Substitutions in an antibody Fv against a Cytophagales DUF2693 protein

A glutamine on a target loop is the landmark of this site, touched by both chains of the starting antibody. The target is a DUF2693 domain-containing protein from Cytophagales, possibly just one domain of it. All structures and binding effects here are computed, not observed.

Target: MNKLTNQDRSQVFSTAWSVLPDCTNFAEALRKAWASYKLRKAMNEGIVAFVYRKKDGSFRPAAGTLQLDLLHTDYTPKSEREPQLSVLTYFDAQRMDWRSCKVANLLLAA

Starting Fv: VH: EVKLVESGPELKKPGETVKISCKASGFTFTDYYMNWVKQAPGKGLKWMGWIEAITGKPTYADDFKGRFAFSLETSASTAYLQINNLKNEDTATYFCARQDNPFTYLDYWGQGTTLTVSS VL: DIVMTQAPATLSVTPGDRVSLSCRASQSVGALLYWYQQKSHESPRLLLKYAKKPESGIPSRFSGSGSGSDFTLTINSVEPEDVGMYYCQNSRETPLTFGGGTKLEIK

In silico complex, binder last:
């Protein structure tokens, strides 16, 4: 549980700075950054449920994972030249393909 | 050890009300969705809906919007299914089942509560 | 609603037979498909997660294949204890839906 490293904290702050242009303030950016960190960590262990706002303003409930062994698939990310901290990339268990969303667009649990 | 223990068999008449309990142990109750599944005699499994243990928010399948109500007693780690204005077609076994999140499986099931509704 | 269709309705087999149970979804469910076994007078028991991954304690003779809309549960060498009902179930969206089931019997 309390397994946070200084490297983990540094990555979260870097993510917050990266998403800040899409957020109202740094506090919101930091909350989104923490949410994305927790999602990525959980996705390495299973399929995780989360919700994000799409570009058309609608909400998408997503089933995402980073552990492809669960799905017996060898799909790789199709085209992104460099991963970005401001983007959550995941394998979509509903679509059976890689998808991504902006970290700023994550819907936070209450 | 994860366990779901349901209340005992019920014999009821049409028009009555029944309340079935499902007591959970061996896990953090509020981390899960509690599902209810109906199985009429000789028939398959039918999902009735779930209740999110942390919020108490129920979701019902269309056929179970109305006379059916899900509730919780969080301090007792217990989920409830109430059926009002009982009908003969409510005769079935009712299972509770645990689910981690909306996209996962039902990994632990109660033993089932048999309900008989007859005149 | 996503309709789950299982075939055949009944399989009558001899111990040792290799059998396959079909499950088809009316629209794609990706990998969000689960298999359950229900023996007479018992609760359902989770067999396979994500179409293919056995739950802990499930004998190796049970395996799954498929993704999207066509799925198969295979029992490599049927044993007498495998008698019962087998259900597939989707969790892609609400309502969660089960197939009608396949009854496995021993001759």
């Amino acid at each position: 549980m309390n397994k946070l490293t200084n490297q983990d904290r540094s990555q979260v702050f870097s993510t917050a700075w990266s998403v800040l242009p899409d957020c109202t303030n740094f506090a919101e950016a930091l909350r989104k950054a923490w949410a994305s960190y927790k999602l990525r960590k959980a996705m390495n262990e299973g399929i995780v449920a989360f919700v994000y706002r799409k570009k058309d303003g609608s909400f998408r409930p997503a089933a995402g994972t980073l552990q492809l062994d669960l799905l017996h698939t060898d799909y790789t990310p199709k085209s992104e030249r460099e991963p970005q901290l401001s983007v959550l990339t995941y394998f979509d268990a509903q679509r059976m393909d890689w998808r991504s969303c902006k970290v700023a667009n994550l819907l936070l649990a209450a | 050890e994860v366990k779901l223990v349901e209340s005992g068999p019920e014999l009821k008449k049409p028009g009555e009300t029944v309340k079935i309990s499902c007591k959970a142990s061996g896990f953090t109750f509020t981390d899960y969705y509690m599902n209810w599944v109906k199985q009429a005699p000789g028939k398959g499994l039918k999902w009735m809906g779930w209740i999110e243990a942390i919020t108490g928010k129920p979701t019902y399948a269309d056929d179970f919007k109305g006379r059916f109500a899900f509730s919780l007693e969080t301090s007792a780690s217990t989920a409830y299914l109430q059926i009002n204005n009982l009908k003969n077609e409510d005769t079935a076994t009712y299972f509770c089942a645990r689910q981690d999140n909306p996209f996962t499986y039902l990994d632990y099931w109660g033993q089932g509560t048999t309900l008989t509704v007859s005149s | 609603d996503i309709v789950m269709t299982q075939a055949p309705a009944t399989l009558s087999v001899t111990p040792g037979d290799r059998v396959s149970l079909s499950c088809r979804a009316s629209q794609s469910v990706g990998a969000l498909l689960y298999w359950y076994q229900q023996k007479s007078h018992e609760s359902p028991r989770l067999l396979l997660k994500y179409a293919k991954k056995p739950e802990s304690g499930i004998p190796s003779r049970f395996s799954g294949s498929g993704s999207g809309s066509d799925f198969t549960l295979t029992i490599n060498s049927v044993e007498p204890e495998d008698v019962g009902m087998y259900y597939c179930q989707n969790s892609r969206e609400t309502p969660l839906t089960f197939g009608g089931g396949t009854k496995l019997e021993i001759k």

H: and L: mark the antibody's heavy and light chains, numbered sequentially along each, and unprefixed residues are the target's. The glutamine is Q94. Initially, CDR-H3 lies against A49 and P61 to A63 on the target's strands, CDR-L1 meets A93 and Q94, and CDR-L2 covers I47 and L70 to H72. Each variant is built on the current lead, the best design so far, and compared with it.

L:R92→F replaces a CDR-L3 arginine that only grazes Q94. By the model's reckoning, this variant is a stronger binder than the starting design. The phenylalanine rests against Q94 and its backbone hydrogen-bonds to it, so a closer fit there probably explains the gain. It becomes the current lead.

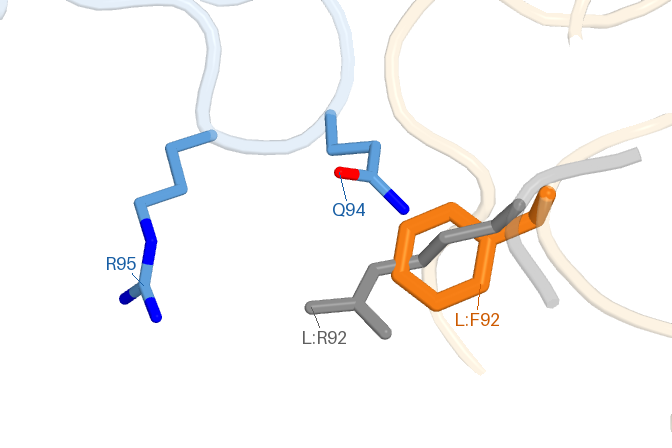
L:R92→F near Q94 and R95, with the old side chain gray, the new one orange and target residues blue. These views use one predicted model apiece and draw its polar contacts as dashes; only those that persist from model to model count as bonds in the text.

The next variant combines H:N101→Y, L:G30→L and L:Y50→K. H:N101 hydrogen-bonds to the I47 backbone and touches A49, L:G30 brushes A93, Q94 and M96, and L:Y50 lies against I47, L70 and L71. It behaves as a badly compromised binder in the prediction. No reliable complex emerges, and blame cannot be divided among the three.

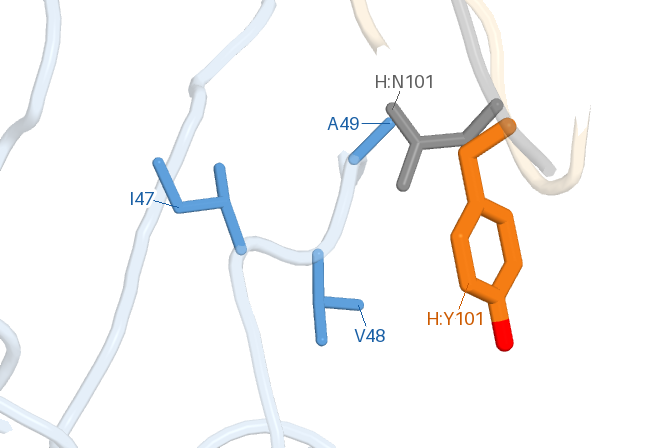
H:N101→Y near I47, V48 and A49, overlaid on the earlier pose.

L:G30→F changes only that CDR-L1 glycine beside A93, Q94 and M96. Basically, it pushes predicted binding sharply downward. The model cannot place the antibody with any certainty. There may be no room for a ring, or the loop may need glycine's backbone freedom.

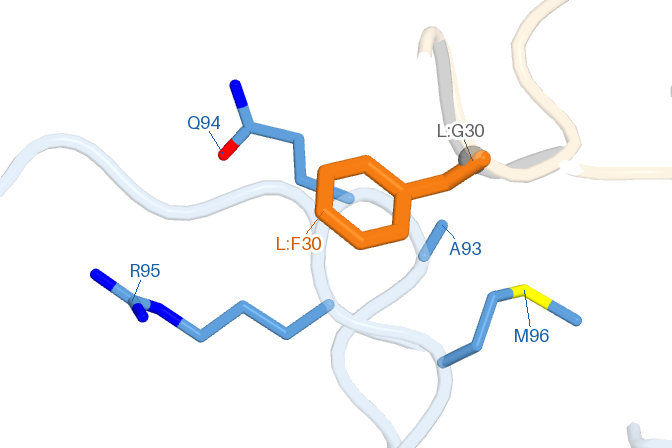
L:G30→F near A93 to M96, overlaid on the earlier pose.

H:N101→D, L:K53→Y and L:F92→R alter the contacts with I47 and A49, with L70, and with Q94, respectively. Once they are introduced, the modelled interaction weakens drastically, leaving no dependable pose. The starting design docks with L:R92, so suspicion falls on the other two. Aspartate, for instance, lacks asparagine's side-chain hydrogen-bond donor.

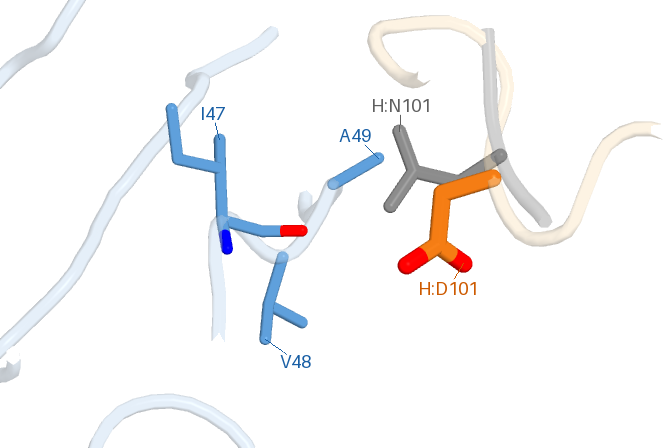
H:N101→D near I47, V48 and A49, overlaid on the earlier pose.

L:K52→L replaces a CDR-L2 lysine resting against H72. Modelled with the target, this variant is seemingly no different as a binder. The leucine makes no lasting contact, which suggests that touching H72 is worth little. The current lead keeps its lysine.

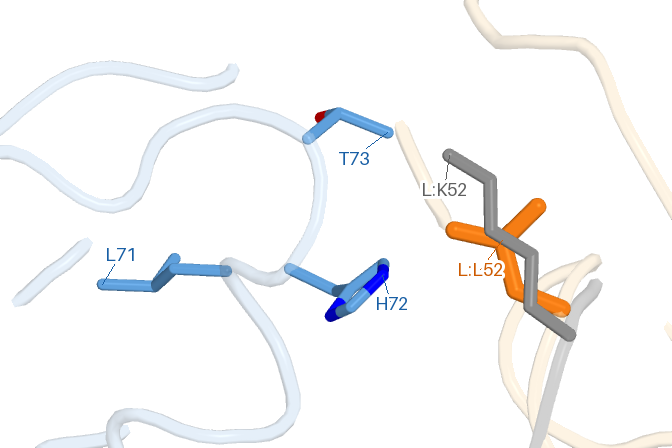
L:K52→L near L71, H72 and T73.

H:F103→L, H:T104→S and L:F92→S come together. H:F103 sits against A49, A62, A63 and Q94, H:T104 skims I47, and L:F92 touches and hydrogen-bonds to Q94. Following these substitutions, the antibody is predicted to bind far more strongly, and all three carry forward.

The pose shifts. H:L103 meets P61, A62 and Q94, H:S104 has no consistent contact, and L:S92 keeps the backbone bond to Q94. H:N101 trades its hydrogen bond to the I47 backbone for one to the F50 backbone, H:P102 settles against P61, and L:L32 gains packing against Q94. Meanwhile L:Y50 leaves L70 and L:K52 leaves H72. Less bulk may let CDR-H3 seat better on the strands, though this variant alone cannot say which substitution matters.

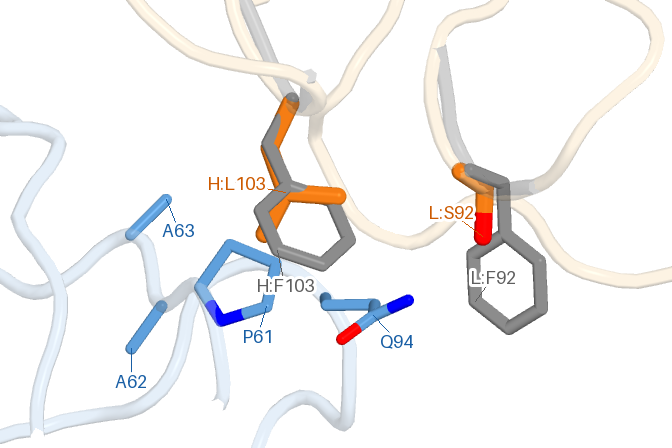
H:F103→L and L:F92→S near P61, A62, A63 and Q94, with the old binder overlaid on the new pose.

L:A31→S changes a CDR-L1 residue whose backbone hydrogen-bonds to that of A93. The model rates this variant a much weaker binder than the current lead. The bond survives, so the contacts do not explain the drop. Possibly a hydroxyl is costly among the nonpolar I47, A93 and M96.

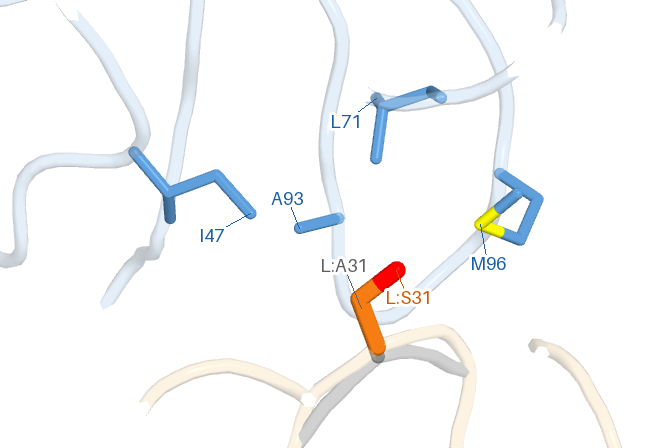
L:A31→S near I47, L71, A93 and M96.

Next come H:I54→V, L:L32→M and L:Y50→I. H:I54 has no regular target contact, L:L32 presses on A93 and Q94, and L:Y50 on I47. The variant behaves as a severely impaired binder in the model, with no trustworthy pose. The light-chain substitutions are likelier causes, since both reshape side chains that touch the target.

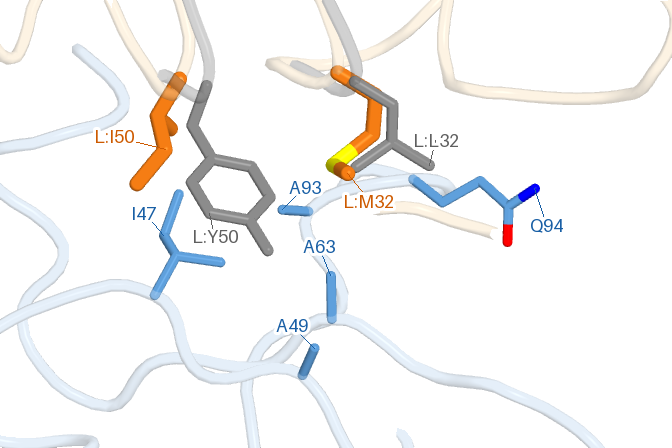
L:L32→M and L:Y50→I near I47, A49, A63, A93 and Q94.

H:D31→E lengthens a CDR-H1 side chain that just reaches A110. Basically, it moves predicted binding nowhere. Glutamate has the same charge and makes the same faint contact, so the current lead stands.

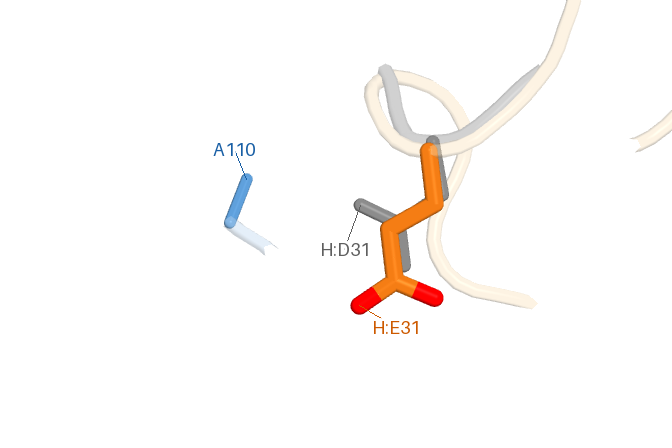
H:D31→E near A110.

H:L103→W and L:L32→V replace the leucines flanking Q94, the first also touching P61 and A62, the second A93. With both in place, the computed interaction weakens greatly and no convincing pose remains. Tryptophan may crowd the strands, or valine may fall short of the loop.

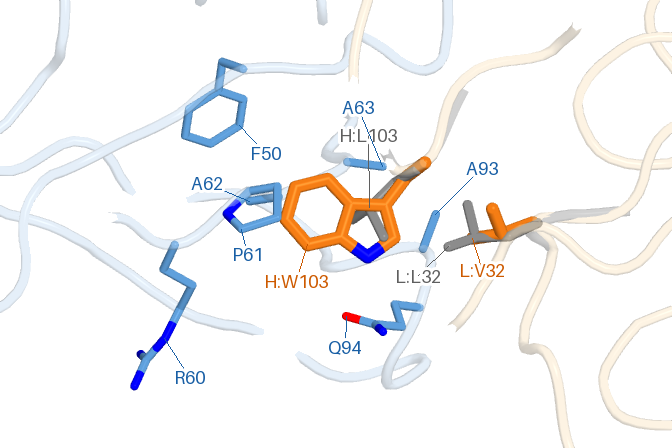
H:L103→W and L:L32→V near F50, R60 to A63, A93 and Q94, overlaid on the earlier pose.

L:Y50→H swaps the ring lying against I47. In the modelled complex, this variant appears to be a weaker binder. Histidine still touches I47, but its smaller, more polar ring probably covers that hydrophobic side chain less well.

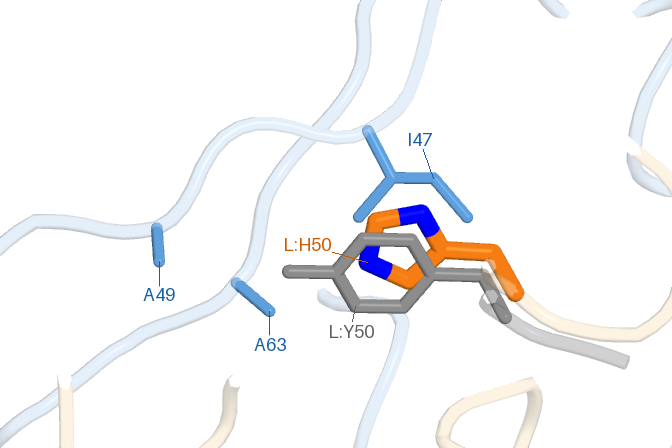
L:Y50→H near I47, A49 and A63.

H:N101→G, L:G30→E and L:Y50→I remove the asparagine that touches A49 and bonds to F50, the glycine near A93, Q94 and M96, and the ring on I47. Afterwards, the antibody is expected to bind much more weakly. It finds no credible pose, and any of the three could be responsible.

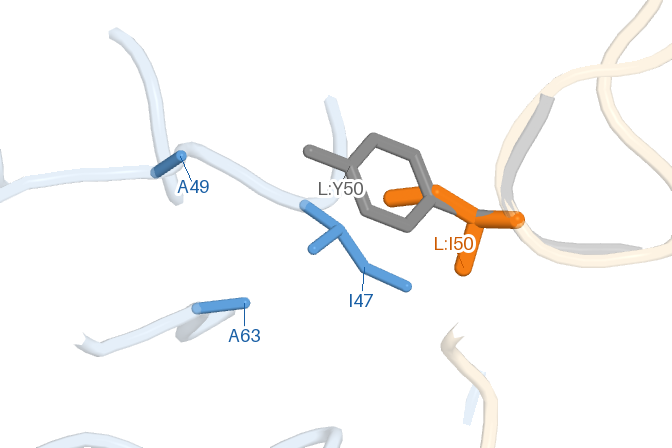
L:Y50→I near I47, A49 and A63, overlaid on the earlier pose.

H:S104→T and L:S92→R restore two starting residues. H:S104 makes no sustained contact, while L:S92 bonds to Q94 through its backbone. By the model's estimate, this variant is about as good a binder as the current lead, which stays. The threonine brushes A49, and the arginine keeps the bond while also reaching the Q94 backbone. This variant differs from the start only by H:F103→L, so that leucine most likely drives the earlier large gain.

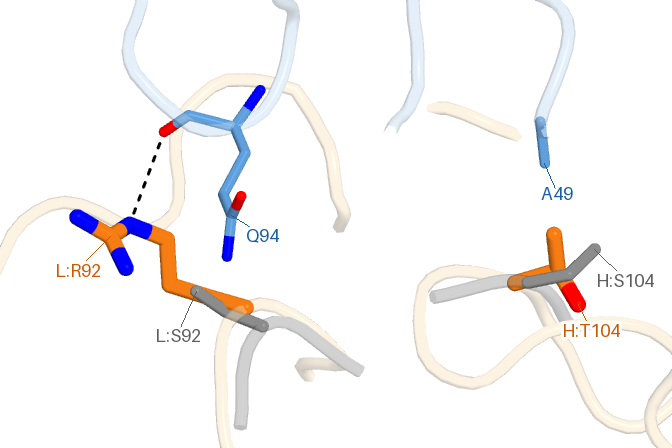
L:S92→R and H:S104→T near A49 and Q94.

H:D31→V, L:A31→L and L:L32→S change the light touch on A110, the residue backbone-bonded to A93, and the leucine against A93 and Q94. In the prediction, the variant behaves as a far poorer binder, without a settled pose. Losing the leucine's nonpolar contact is a plausible cause, but it is not isolated.

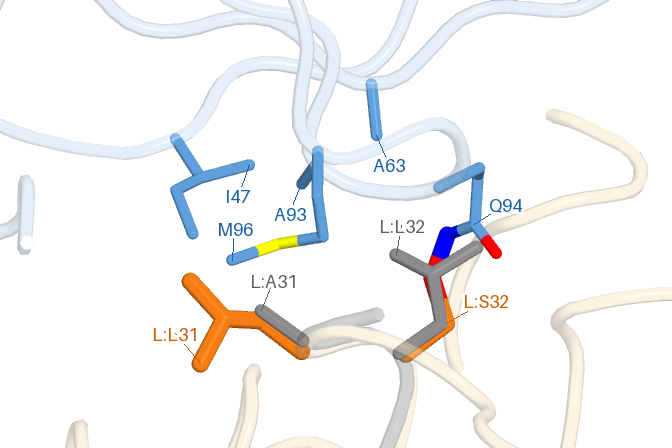
L:A31→L and L:L32→S near I47, A63, A93, Q94 and M96.

L:L32→F changes only that leucine against A93 and Q94. Put simply, it sends predicted binding steeply down, and the model loses a believable complex. Phenylalanine is hydrophobic too, so the trouble is probably shape, with a rigid ring failing to fit where leucine does.

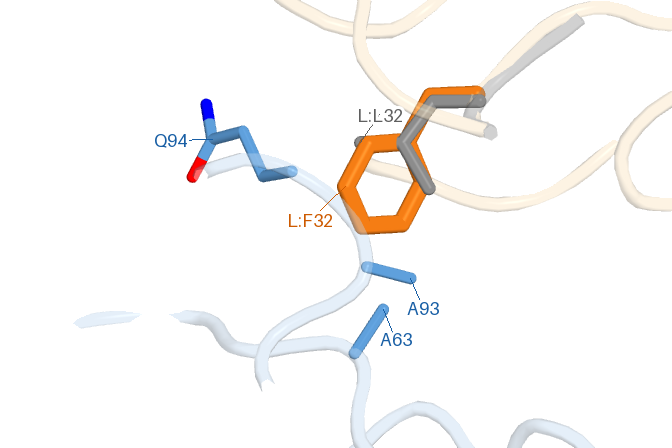
L:L32→F near A63, A93 and Q94, overlaid on the earlier pose.

L:A31→L and L:Y50→W enlarge the alanine bonded to A93 and the tyrosine on I47. Once both are introduced, the predicted interaction strengthens. L:L31 keeps the backbone bond and adds contact with I47, A93 and M96. L:W50 spreads over I47, A49 and A63 and hydrogen-bonds to the I47 backbone. Both plausibly cover more nonpolar surface, though their contributions are not separated. L:L31 is evidently tolerated here, which points the earlier failure containing it toward its companion substitutions. Both carry forward.

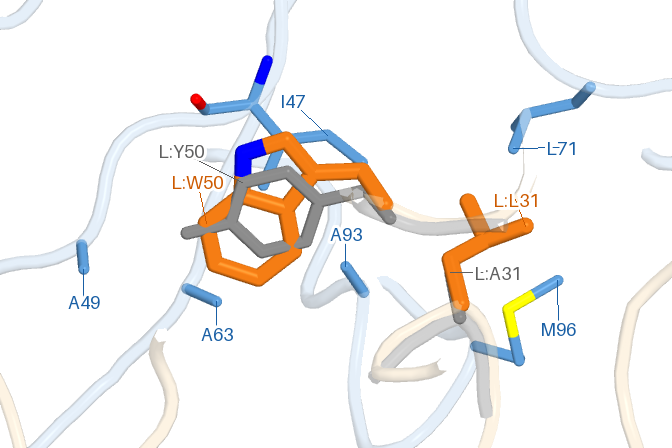
L:A31→L and L:Y50→W near I47, A49, A63, L71, A93 and M96.

This last variant is the best overall, predicted to bind far better than the start and modelled with a confident interface. It carries H:F103→L, H:T104→S, L:A31→L, L:Y50→W and L:R92→S. In this pose L:K52 also hydrogen-bonds to the L70 backbone, and H:D31 rests against A110.

Final Fv: VH: EVKLVESGPELKKPGETVKISCKASGFTFTDYYMNWVKQAPGKGLKWMGWIEAITGKPTYADDFKGRFAFSLETSASTAYLQINNLKNEDTATYFCARQDNPLSYLDYWGQGTTLTVSS VL: DIVMTQAPATLSVTPGDRVSLSCRASQSVGLLLYWYQQKSHESPRLLLKWAKKPESGIPSRFSGSGSGSDFTLTINSVEPEDVGMYYCQNSSETPLTFGGGTKLEIK

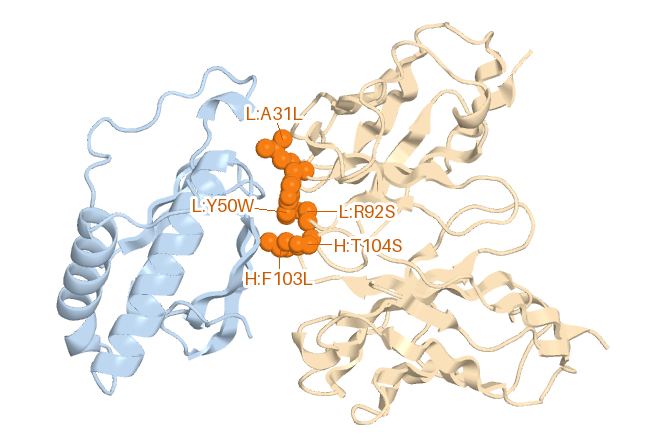
The whole final complex, with the target pale blue, the binder pale orange and side chains differing from the start as orange spheres.

For this target, the predictions favor well-fitted nonpolar side chains backed by hydrogen bonds to its backbone. Leucines at H:103 and L:32 flank Q94, with H:P102 against P61. Around I47, they favor a large aromatic at L:50 together with a nonpolar residue at L:31, best as tryptophan and leucine. H:N101 and L:G30 are worth keeping, since every variant changing either fares badly, although H:N101 is never changed alone. L:92 bonds to Q94 through its backbone and accepts varied side chains, while H:31, H:104 and L:52 tolerate modest changes.

The predictions argue against phenylalanine at L:30 or L:32, serine at L:31 and histidine at L:50, and they favor leucine over an aromatic ring at H:103.